# Mutating an antibody against ribosomal protein uL18

The surface this antibody covers is a stretch of β-sheet bearing two phenylalanines, bordered by loops with exposed backbone and charged side chains. It belongs to our target, the bacterial large ribosomal subunit protein uL18.

Target: MFKKVDRKASRQKKQMSIRNKISGTPERPRLSVFRSNTNIFAQLIDDVNGVTLVSASTIDKALKGSIANGGNIEAAKAVGKAIAERAKEKGIDAIVFDRSGYKYTGRVAALADAAREAGLSF

Starting antibody Fv: VH: QVQLVQSGAEVKKPGASVKVSCKASGYTFTRHAMHWVRQAPGQGLEWMGYINPYSGKTKYHQNFKDRVTMTRDTSISTAYMELSRLRSDDTAVYYCARNIYGLGGNSAFEYWGQGTTVTVSS VL: DIVMSQSPSSLSASVGDRVTITCKSSQSIFYENLGVNRLAWYQQKPGKSPKLLIYWASFRASGVPDRFSGSGSGTDFTLTISSLQPEDFATYYCQQTSNGFTFGQGTKLEIK

This is the structural model for those sequences.
Amino acid sequence: MFKKVDRKASRQKKQMSIRNKISGTPERPRLSVFRSNTNIFAQLIDDVNGVTLVSASTIDKALKGSIANGGNIEAAKAVGKAIAERAKEKGIDAIVFDRSGYKYTGRVAALADAAREAGLSF
Amino acid sequence: QVQLVQSGAEVKKPGASVKVSCKASGYTFTRHAMHWVRQAPGQGLEWMGYINPYSGKTKYHQNFKDRVTMTRDTSISTAYMELSRLRSDDTAVYYCARNIYGLGGNSAFEYWGQGTTVTVSS
Amino acid sequence: DIVMSQSPSSLSASVGDRVTITCKSSQSIFYENLGVNRLAWYQQKPGKSPKLLIYWASFRASGVPDRFSGSGSGTDFTLTISSLQPEDFATYYCQQTSNGFTFGQGTKLEIK
């Protein structure tokens, strides 16, 4: 009984792990977020070709002049909106969100929610 | 914990080939580019190329592109670098190195293998 | 290739000293789409693999003491060690990752 329950849990965990091996494609790239104390960075990554298709950050050329504080929720929303807009300009409307590095709270959640509100499907 | 464990030292004659392995553990192997860097005795570091472990796509430095082949086996999380038509000036320590996750493909190398000494002598 | 030139090639210093190492690229390594300079610094001790200290010119890698700092922009970059410790005597390399992955020739830091 004990071994039988453990084996079922192990198979389910392997199945979830396989499905949770998130990889971006050109059609559905992976949204990757990196945050520091003072800035937040977002990229849409095509893992098949190993390239970044779209990026946005609190210190990129377009956003730097309009963001006073790169470390807060409002800055994260601005980056989320920007990456979604830039994605749509390149014909990308669906993505896979990569949660493996961060909890879905605070600045990361604000970025993802703003990207979703701006029209990215995920 | 991330580890990159390389194959053992090799002694080769000019004109032969060498194939160095790099076994990765502690992370999702297919999510990070694997780079190869060499260092001749008493010299600096020289980048040779990388492989995208997900797709198998490679990029080689021009100095090596007609002699180097980088491959991987995702079932055992192992990358390989093969250098053919060896010369005495190919004597070096060969490292595998993993890029930083979440910073894009053009990022620095966060983890390094222990190095594999290849000696080419007549 | 983008050529990376380090200065000095070697220096001697004492524990507690402030040390500055420079690195110059043959062309700008600033990446406008993220607003970062694609410049890294590594430490290497004899017989050991390199260890990442700094990425994007000024971001410390995980576990790196705050006495290590990086600065600079475009083509001119500096690694500073604010108060040398005995374990800091090593060879230091800069690296650009903007086009290819070219390293500087190294700076050997020796104990006085």
């Amino acid at each position: 009984m004990f071994k039988k329950v453990d084996r079922k849990a192990s198979r389910q965990k392997k199945q979830m792990s396989i499905r949770n091996k998130i990889s971006g494609t050109p059609e559905r790239p992976r949204l990757s977020v990196f945050r520091s104390n003072t800035n937040i960075f977002a990229q849409l990554i095509d893992d098949v070709n190993g390239v970044t298709l779209v990026s946005a950050s609190t210190i990129d050329k377009a956003l730097k002049g309009s963001i006073a504080n790169g470390g807060n929720i409002e800055a994260a929303k601005a980056v989320g909106k920007a990456i979604a807009e830039r994605a749509k300009e390149k014909g990308i409307d669906a993505i896979v969100f990569d949660r493996s590095g961060y909890k879905y709270t605070g600045r990361v959640a604000a970025l993802a929610d703003a990207a979703r509100e701006a029209g990215l499907s995920f | 914990q991330v580890q990159l464990v390389q194959s053992g030292a090799e002694v080769k004659k000019p004109g032969a080939s060498v194939k160095v392995s790099c076994k990765a553990s502690g992370y999702t192997f297919t999510r990070h580019a694997m780079h190869w860097v060499r260092q001749a005795p008493g010299q600096g570091l020289e980048w040779m190329g990388y492989i995208n472990p997900y797709s198998g796509k490679t990029k080689y430095h021009q100095n090596f592109k007609d002699r180097v082949t980088m491959t991987r086996d995702t079932s055992i999380s192992t990358a390989y670098m093969e250098l053919s038509r060896l010369r005495s000036d190919d004597t070096a320590v060969y490292y595998c190195a993993r890029n930083i996750y979440g910073l894009g493909g053009n990022s620095a190398f966060e983890y390094w293998g222990q190095g594999t000494t290849v000696t080419v002598s007549s | 290739d983008i050529v990376m030139s380090q200065s000095p090639s070697s220096l001697s210093a004492s524990v507690g000293d402030r040390v500055t190492i420079t690195c110059k690229s043959s062309q700008s390594i600033f990446y406008e789409n993220l607003g970062v300079n694609r410049l890294a610094w590594y430490q290497q001790k004899p017989g050991k693999s390199p260890k990442l200290l700094i990425y994007w010119a000024s971001f410390r890698a995980s576990g790196v003491p705050d006495r290590f700092s990086g600065s600079g922009s475009g083509t001119d970059f500096t690694l500073t060690i604010s108060s040398l410790q005995p374990e800091d005597f090593a060879t230091y390399y800069c690296q650009q990752t903007s086009n290819g992955f070219t390293f500087g020739q190294g700076t050997k830091l020796e104990i006085k």

Numbering is sequential along each chain, and VH and VL mark the antibody's residues. Every structure and effect on binding here comes from computation, not experiment. Each step mutates the working design, the best so far, and is compared with it.

## Step 1: VH Thr101 and Gln104, VL Gln35 and Ile55

What would you expect from threonine in place of VH Tyr101, glutamine in place of both VH Gly104 and VL Gly35, and isoleucine in place of VL Tyr55?

Prediction: Expect much weaker binding. Beforehand, VL Tyr55 rests against target Phe34, while the other three only graze the surface. The variant cannot be placed reliably, so the cause remains open.

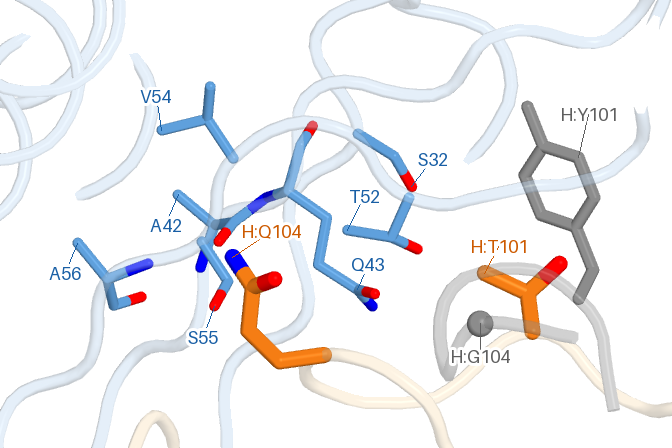
VH Thr101 and Gln104 overlaid on the earlier pose near target Gln43 and Thr52, with old side chains gray, new ones orange and target residues blue. Only one of the repeated predictions is pictured each time, with dashes for its possible hydrogen bonds; the text follows the consensus of the predictions, so the two can differ.

## Step 2: VH Asn54 and Arg102, VL His33 and Asp34

How would the interaction change with asparagine in place of VH Tyr54, arginine in place of VH Gly102, histidine in place of VL Asn33 and aspartate in place of VL Leu34?

Prediction: It would weaken greatly. No dependable complex emerges. VL Leu34 originally nestles against target Phe41, Gln43 and Ser55, where burying a charge may be one of several costs.

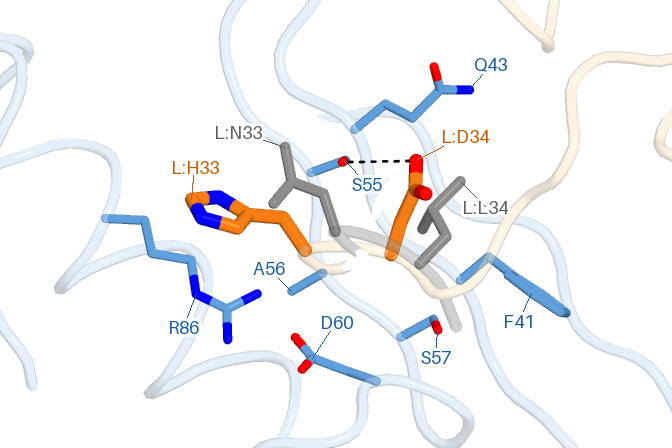
VL Asp34 and His33, with target Phe41, Gln43 and Ser55.

## Step 3: VH Glu54 and Glu101, VL Ser33 and Met34

With glutamate in place of both VH Tyr54 and Tyr101, serine in place of VL Asn33 and methionine in place of VL Leu34, how does the antibody compare?

Prediction: It binds far worse. VH Tyr54 lies against target Ser23 and Val48, packing that glutamate may reproduce poorly, but the new contacts are too uncertain to tell.

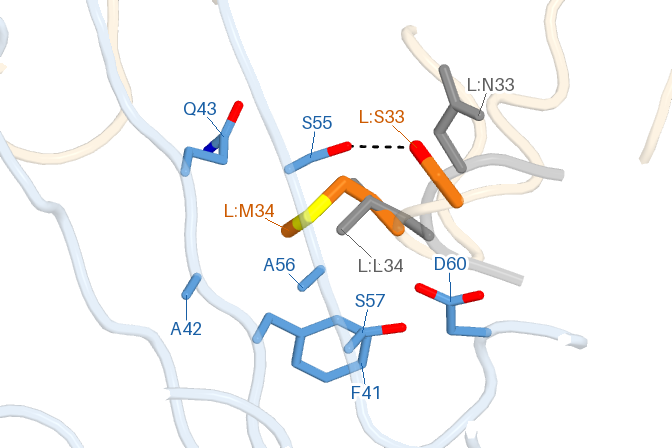
VL Met34 and Ser33, with target Phe41, Gln43 and Ser55.

## Step 4: VL Tyr32

If we put tyrosine in place of VL Glu32, does the antibody hold on differently?

Prediction: Yes, it loses much of its hold. The glutamate meets target Lys61 through a salt bridge and a backbone hydrogen bond. The variant has no trustworthy placement, but this spot presumably suits an acid better than a bulky ring.

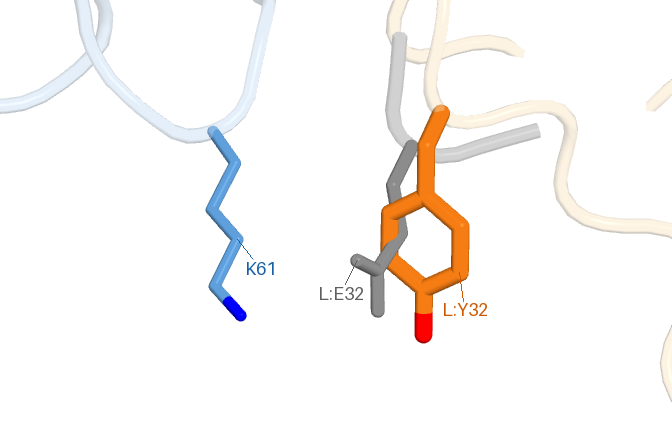
VL Tyr32 overlaid on the earlier pose, with target Lys61.

## Step 5: VH Phe52, VL Ser33, Asp34 and Tyr35

How would you rate phenylalanine in place of VH Asn52, with serine, aspartate and tyrosine in place of VL Asn33, Leu34 and Gly35?

Prediction: Very harmful, most likely. The original VL loop hydrogen-bonds through its backbone to target Ser55 and Ser57. New charge and bulk might disturb that fit, though there is no reliable structure to check. The starting antibody remains our working design.

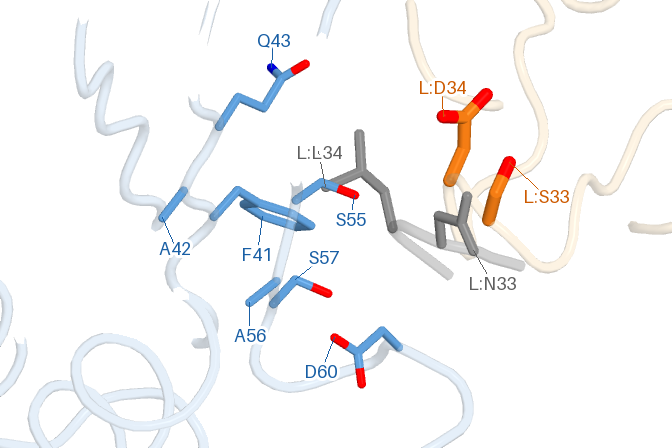
VL Asp34 and Ser33 overlaid on the earlier pose, with target Phe41, Ser55 and Ser57.

## Step 6: VH Ile52

What would you expect from isoleucine in place of VH Asn52?

Prediction: Expect stronger binding, probably. Asparagine hydrogen-bonds to the backbone of target Asp47 and Val48, whereas isoleucine leans on target Asn49 and Gly50. A polar group must shed water to make its bonds, so nonpolar packing may be the better bargain here. We carry this mutation forward.

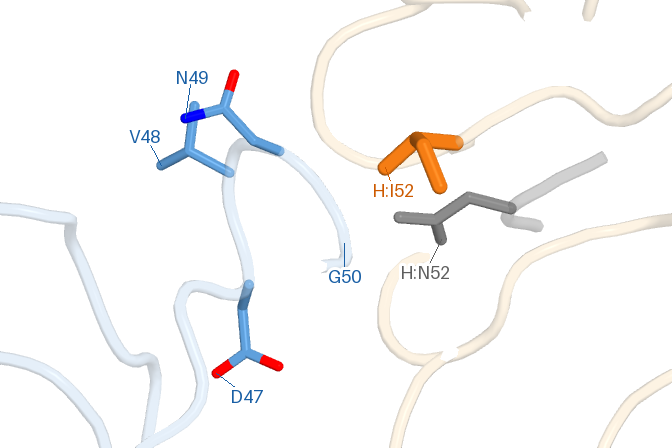
VH Ile52, with target Asp47 through Gly50.

## Step 7: VL Asp32

How would aspartate in place of VL Glu32 change the interaction?

Prediction: It likely wouldn't change much. The shorter acid keeps the backbone hydrogen bond with target Lys61 but gives up the salt bridge and packing. That bridge seems dispensable, although VH contacts shift too. The working design keeps glutamate.

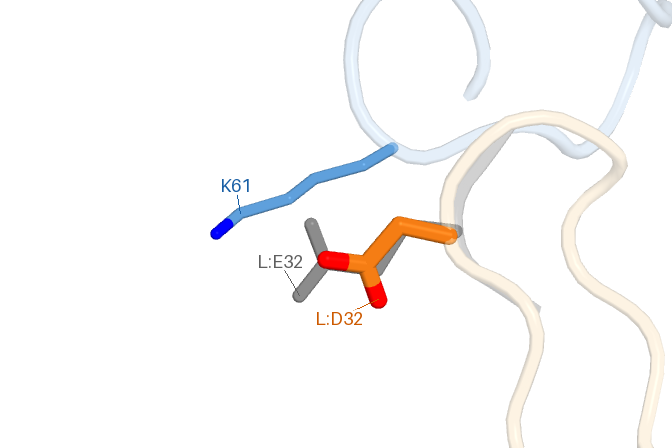
VL Asp32, with target Lys61.

## Step 8: VL Gly33 and Phe55

With glycine in place of VL Asn33 and phenylalanine in place of VL Tyr55, how does the antibody compare?

Prediction: It binds far better. Glycine preserves the backbone hydrogen bond to target Ser55 and may ease the loop's turn. The framework tyrosine by now only brushes target Phe34, while phenylalanine settles against it. Either mutation could be responsible, and both join the working design.

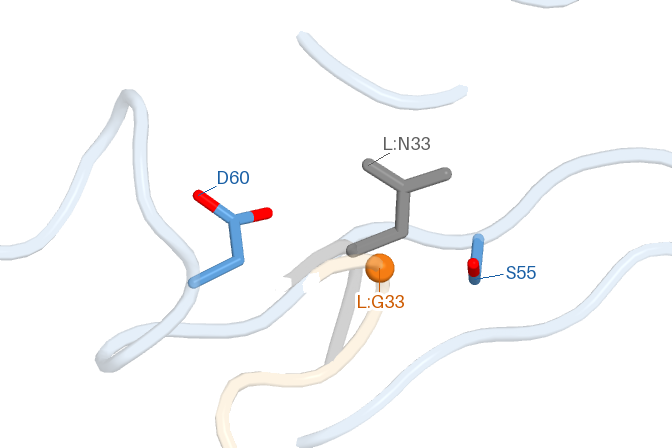
VL Gly33, with target Ser55 and Asp60.

## Step 9: VL Asn33 and Phe56

If we put asparagine in place of VL Gly33 and phenylalanine in place of VL Trp56, does the hold change?

Prediction: Yes, it loosens. VL residue 33 loses its backbone bond to target Ser55. Tryptophan spans target Phe34 and Phe41, but the smaller ring reaches only Phe41. Both losses may matter.

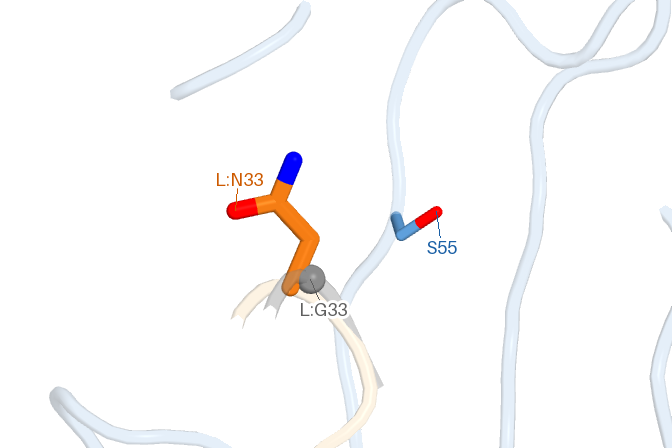
VL Asn33, with target Ser55.

## Step 10: VH Ser104, VL Leu35

How would you rate serine in place of VH Gly104 with leucine in place of VL Gly35?

Prediction: Severely harmful, most likely. The VH glycine skims target Gln43 and Ile45, and the VL glycine skims target Ser57, Ile59 and Asp60. The variant finds no convincing fit, perhaps because one or both loops need glycine's small size or flexibility.

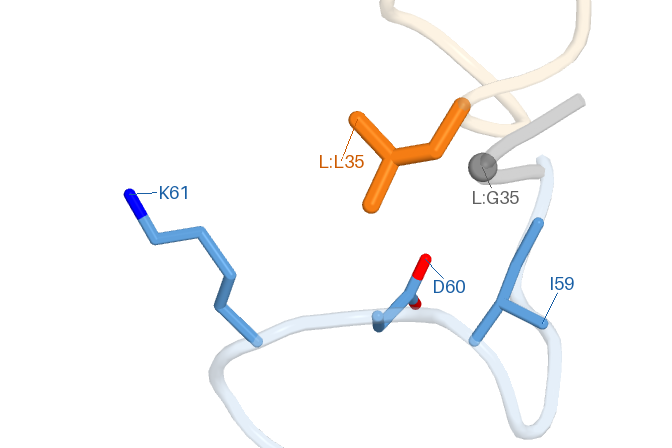
VL Leu35, with target Ile59, Asp60 and Lys61.

## Step 11: VH Lys54 and Phe103

What would you expect from lysine in place of VH Tyr54 and phenylalanine in place of VH Leu103?

Prediction: Expect roughly unchanged binding. Lysine still touches target Val48, though not Ser23. Phenylalanine still meets target Phe34, without leucine's backbone bond to target Gln43. The retained nonpolar contacts may suffice, but neither mutation is kept.

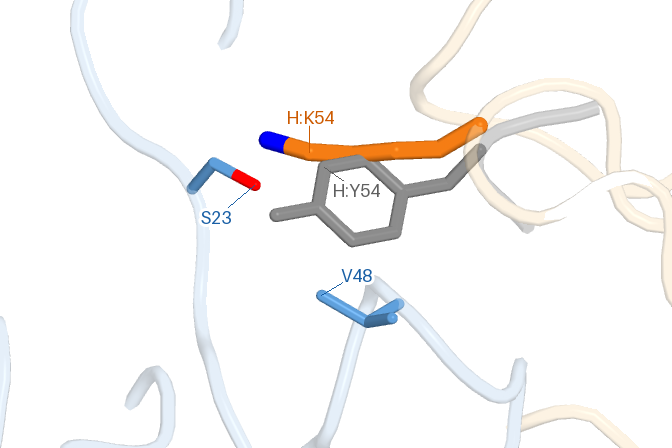
VH Lys54 with target Ser23 and Val48, the old antibody overlaid on the new pose.

## Step 12: VH Asn30, Thr101 and Leu104, VL Met34

How would the interaction change with asparagine, threonine and leucine in place of VH Thr30, Tyr101 and Gly104, plus methionine in place of VL Leu34?

Prediction: It would weaken sharply. In the working design, VH Tyr101 packs against and hydrogen-bonds to target Asp98 and Ser100; threonine makes no lasting contact. VH Leu104 gains packing around target Ile45, but neighbouring VH Leu103 loses its bond to target Gln43. The other two positions keep their contacts, which suggests trouble in CDR-H3.

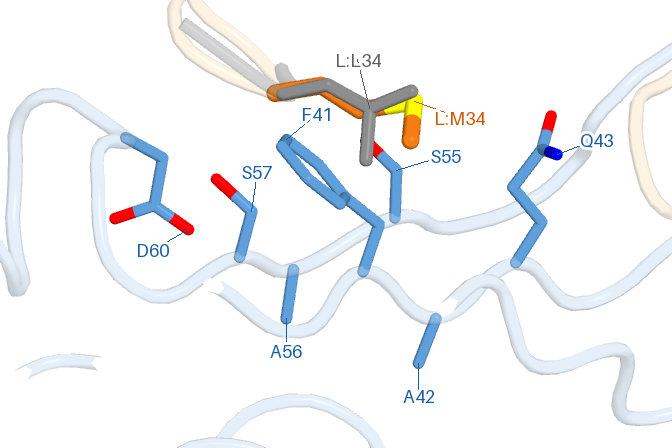
VL Met34, with target Phe41, Gln43 and Ser55.

## Step 13: VH His52 and Asn54, VL Tyr34 and Phe56

With histidine and asparagine in place of VH Ile52 and Tyr54, and tyrosine and phenylalanine in place of VL Leu34 and Trp56, how does the antibody compare?

Prediction: It binds far worse. The new VH residues hydrogen-bond to the backbone of target Gly50 and Asp47, but lose packing against target Asn49, Ser23 and Val48. The VL pair lets go of target Gln43 and Phe34. The added bonds apparently cannot repay these losses.

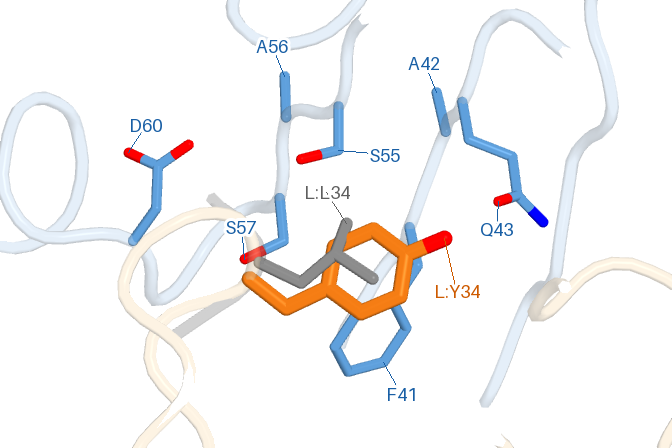
VL Tyr34, with target Phe41, Ser55 and Ser57.

## Step 14: VH Val52, Ala102 and Val105, VL Asp32

If we put valine in place of both VH Ile52 and Gly105, alanine in place of VH Gly102 and aspartate in place of VL Glu32, does the hold change?

Prediction: Yes, it holds on better. VH Val105 reaches target Gly50, where glycine has no steady contact, and VH Val52 also rests there. Alanine keeps the backbone bond to target Ser32, while aspartate trades the salt bridge with target Lys61 for a backbone bond. The added packing plausibly helps, though its effect is not isolated. We carry all four forward.

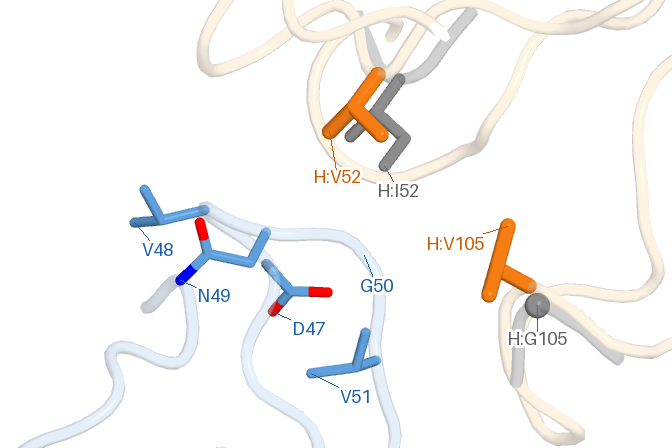
VH Val52 and Val105, with target Asp47 through Val51.

## Step 15: VH Phe103, VL Met34

How would you rate phenylalanine in place of VH Leu103 with methionine in place of VL Leu34?

Prediction: Harmful, most likely. Methionine keeps leucine's contacts. Phenylalanine drops the backbone bond to target Gln43, but that loss is tolerated in step 11. Elsewhere, VH Tyr101 parts from target Asp98, which may contribute; the contacts do not settle the cause.

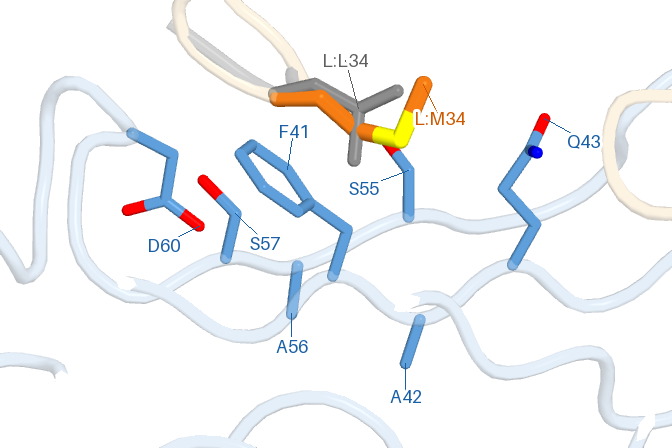
VL Met34, with target Phe41, Gln43 and Ser57.

## What does this target want?

The best design comes from step 14 and is predicted to bind far better than the start. It carries VH Val52, Ala102 and Val105 with VL Asp32, Gly33 and Phe55.

Final design: VH: QVQLVQSGAEVKKPGASVKVSCKASGYTFTRHAMHWVRQAPGQGLEWMGYIVPYSGKTKYHQNFKDRVTMTRDTSISTAYMELSRLRSDDTAVYYCARNIYALGVNSAFEYWGQGTTVTVSS VL: DIVMSQSPSSLSASVGDRVTITCKSSQSIFYDGLGVNRLAWYQQKPGKSPKLLIFWASFRASGVPDRFSGSGSGTDFTLTISSLQPEDFATYYCQQTSNGFTFGQGTKLEIK

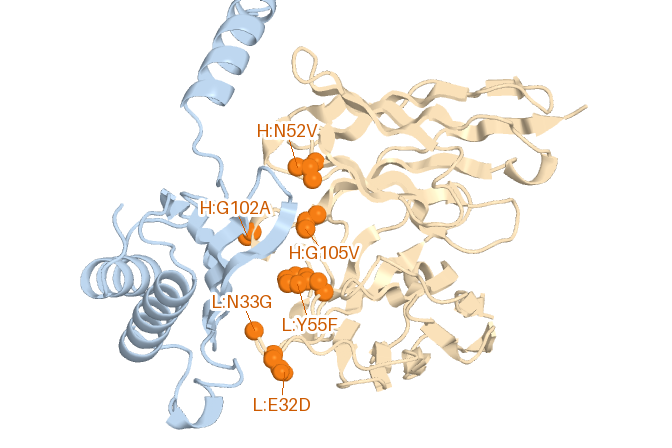
The final complex, with the target pale blue, the antibody pale orange and side chains that differ from the start as orange spheres.

The predictions favor a nonpolar cover over target Phe34 and Phe41, built from aromatic VL Phe55, Trp56 and Phe59 together with VL Leu34 and VH Leu103. Beside target Gly50, they favor branched nonpolar side chains at VH 52 and perhaps VH 105. Around these, VH Tyr101 engages target Asp98, VH Arg31 and Ser55 hydrogen-bond to the target's loop backbone, and either acid at VL 32 suits target Lys61.

They disfavor tyrosine at VL 32. Less certainly, since those mutations come in groups, they argue against shrinking VL Trp56 or VH Tyr101, replacing VL Leu34, or adding side chains to VL Gly33, VL Gly35 and VH Gly104.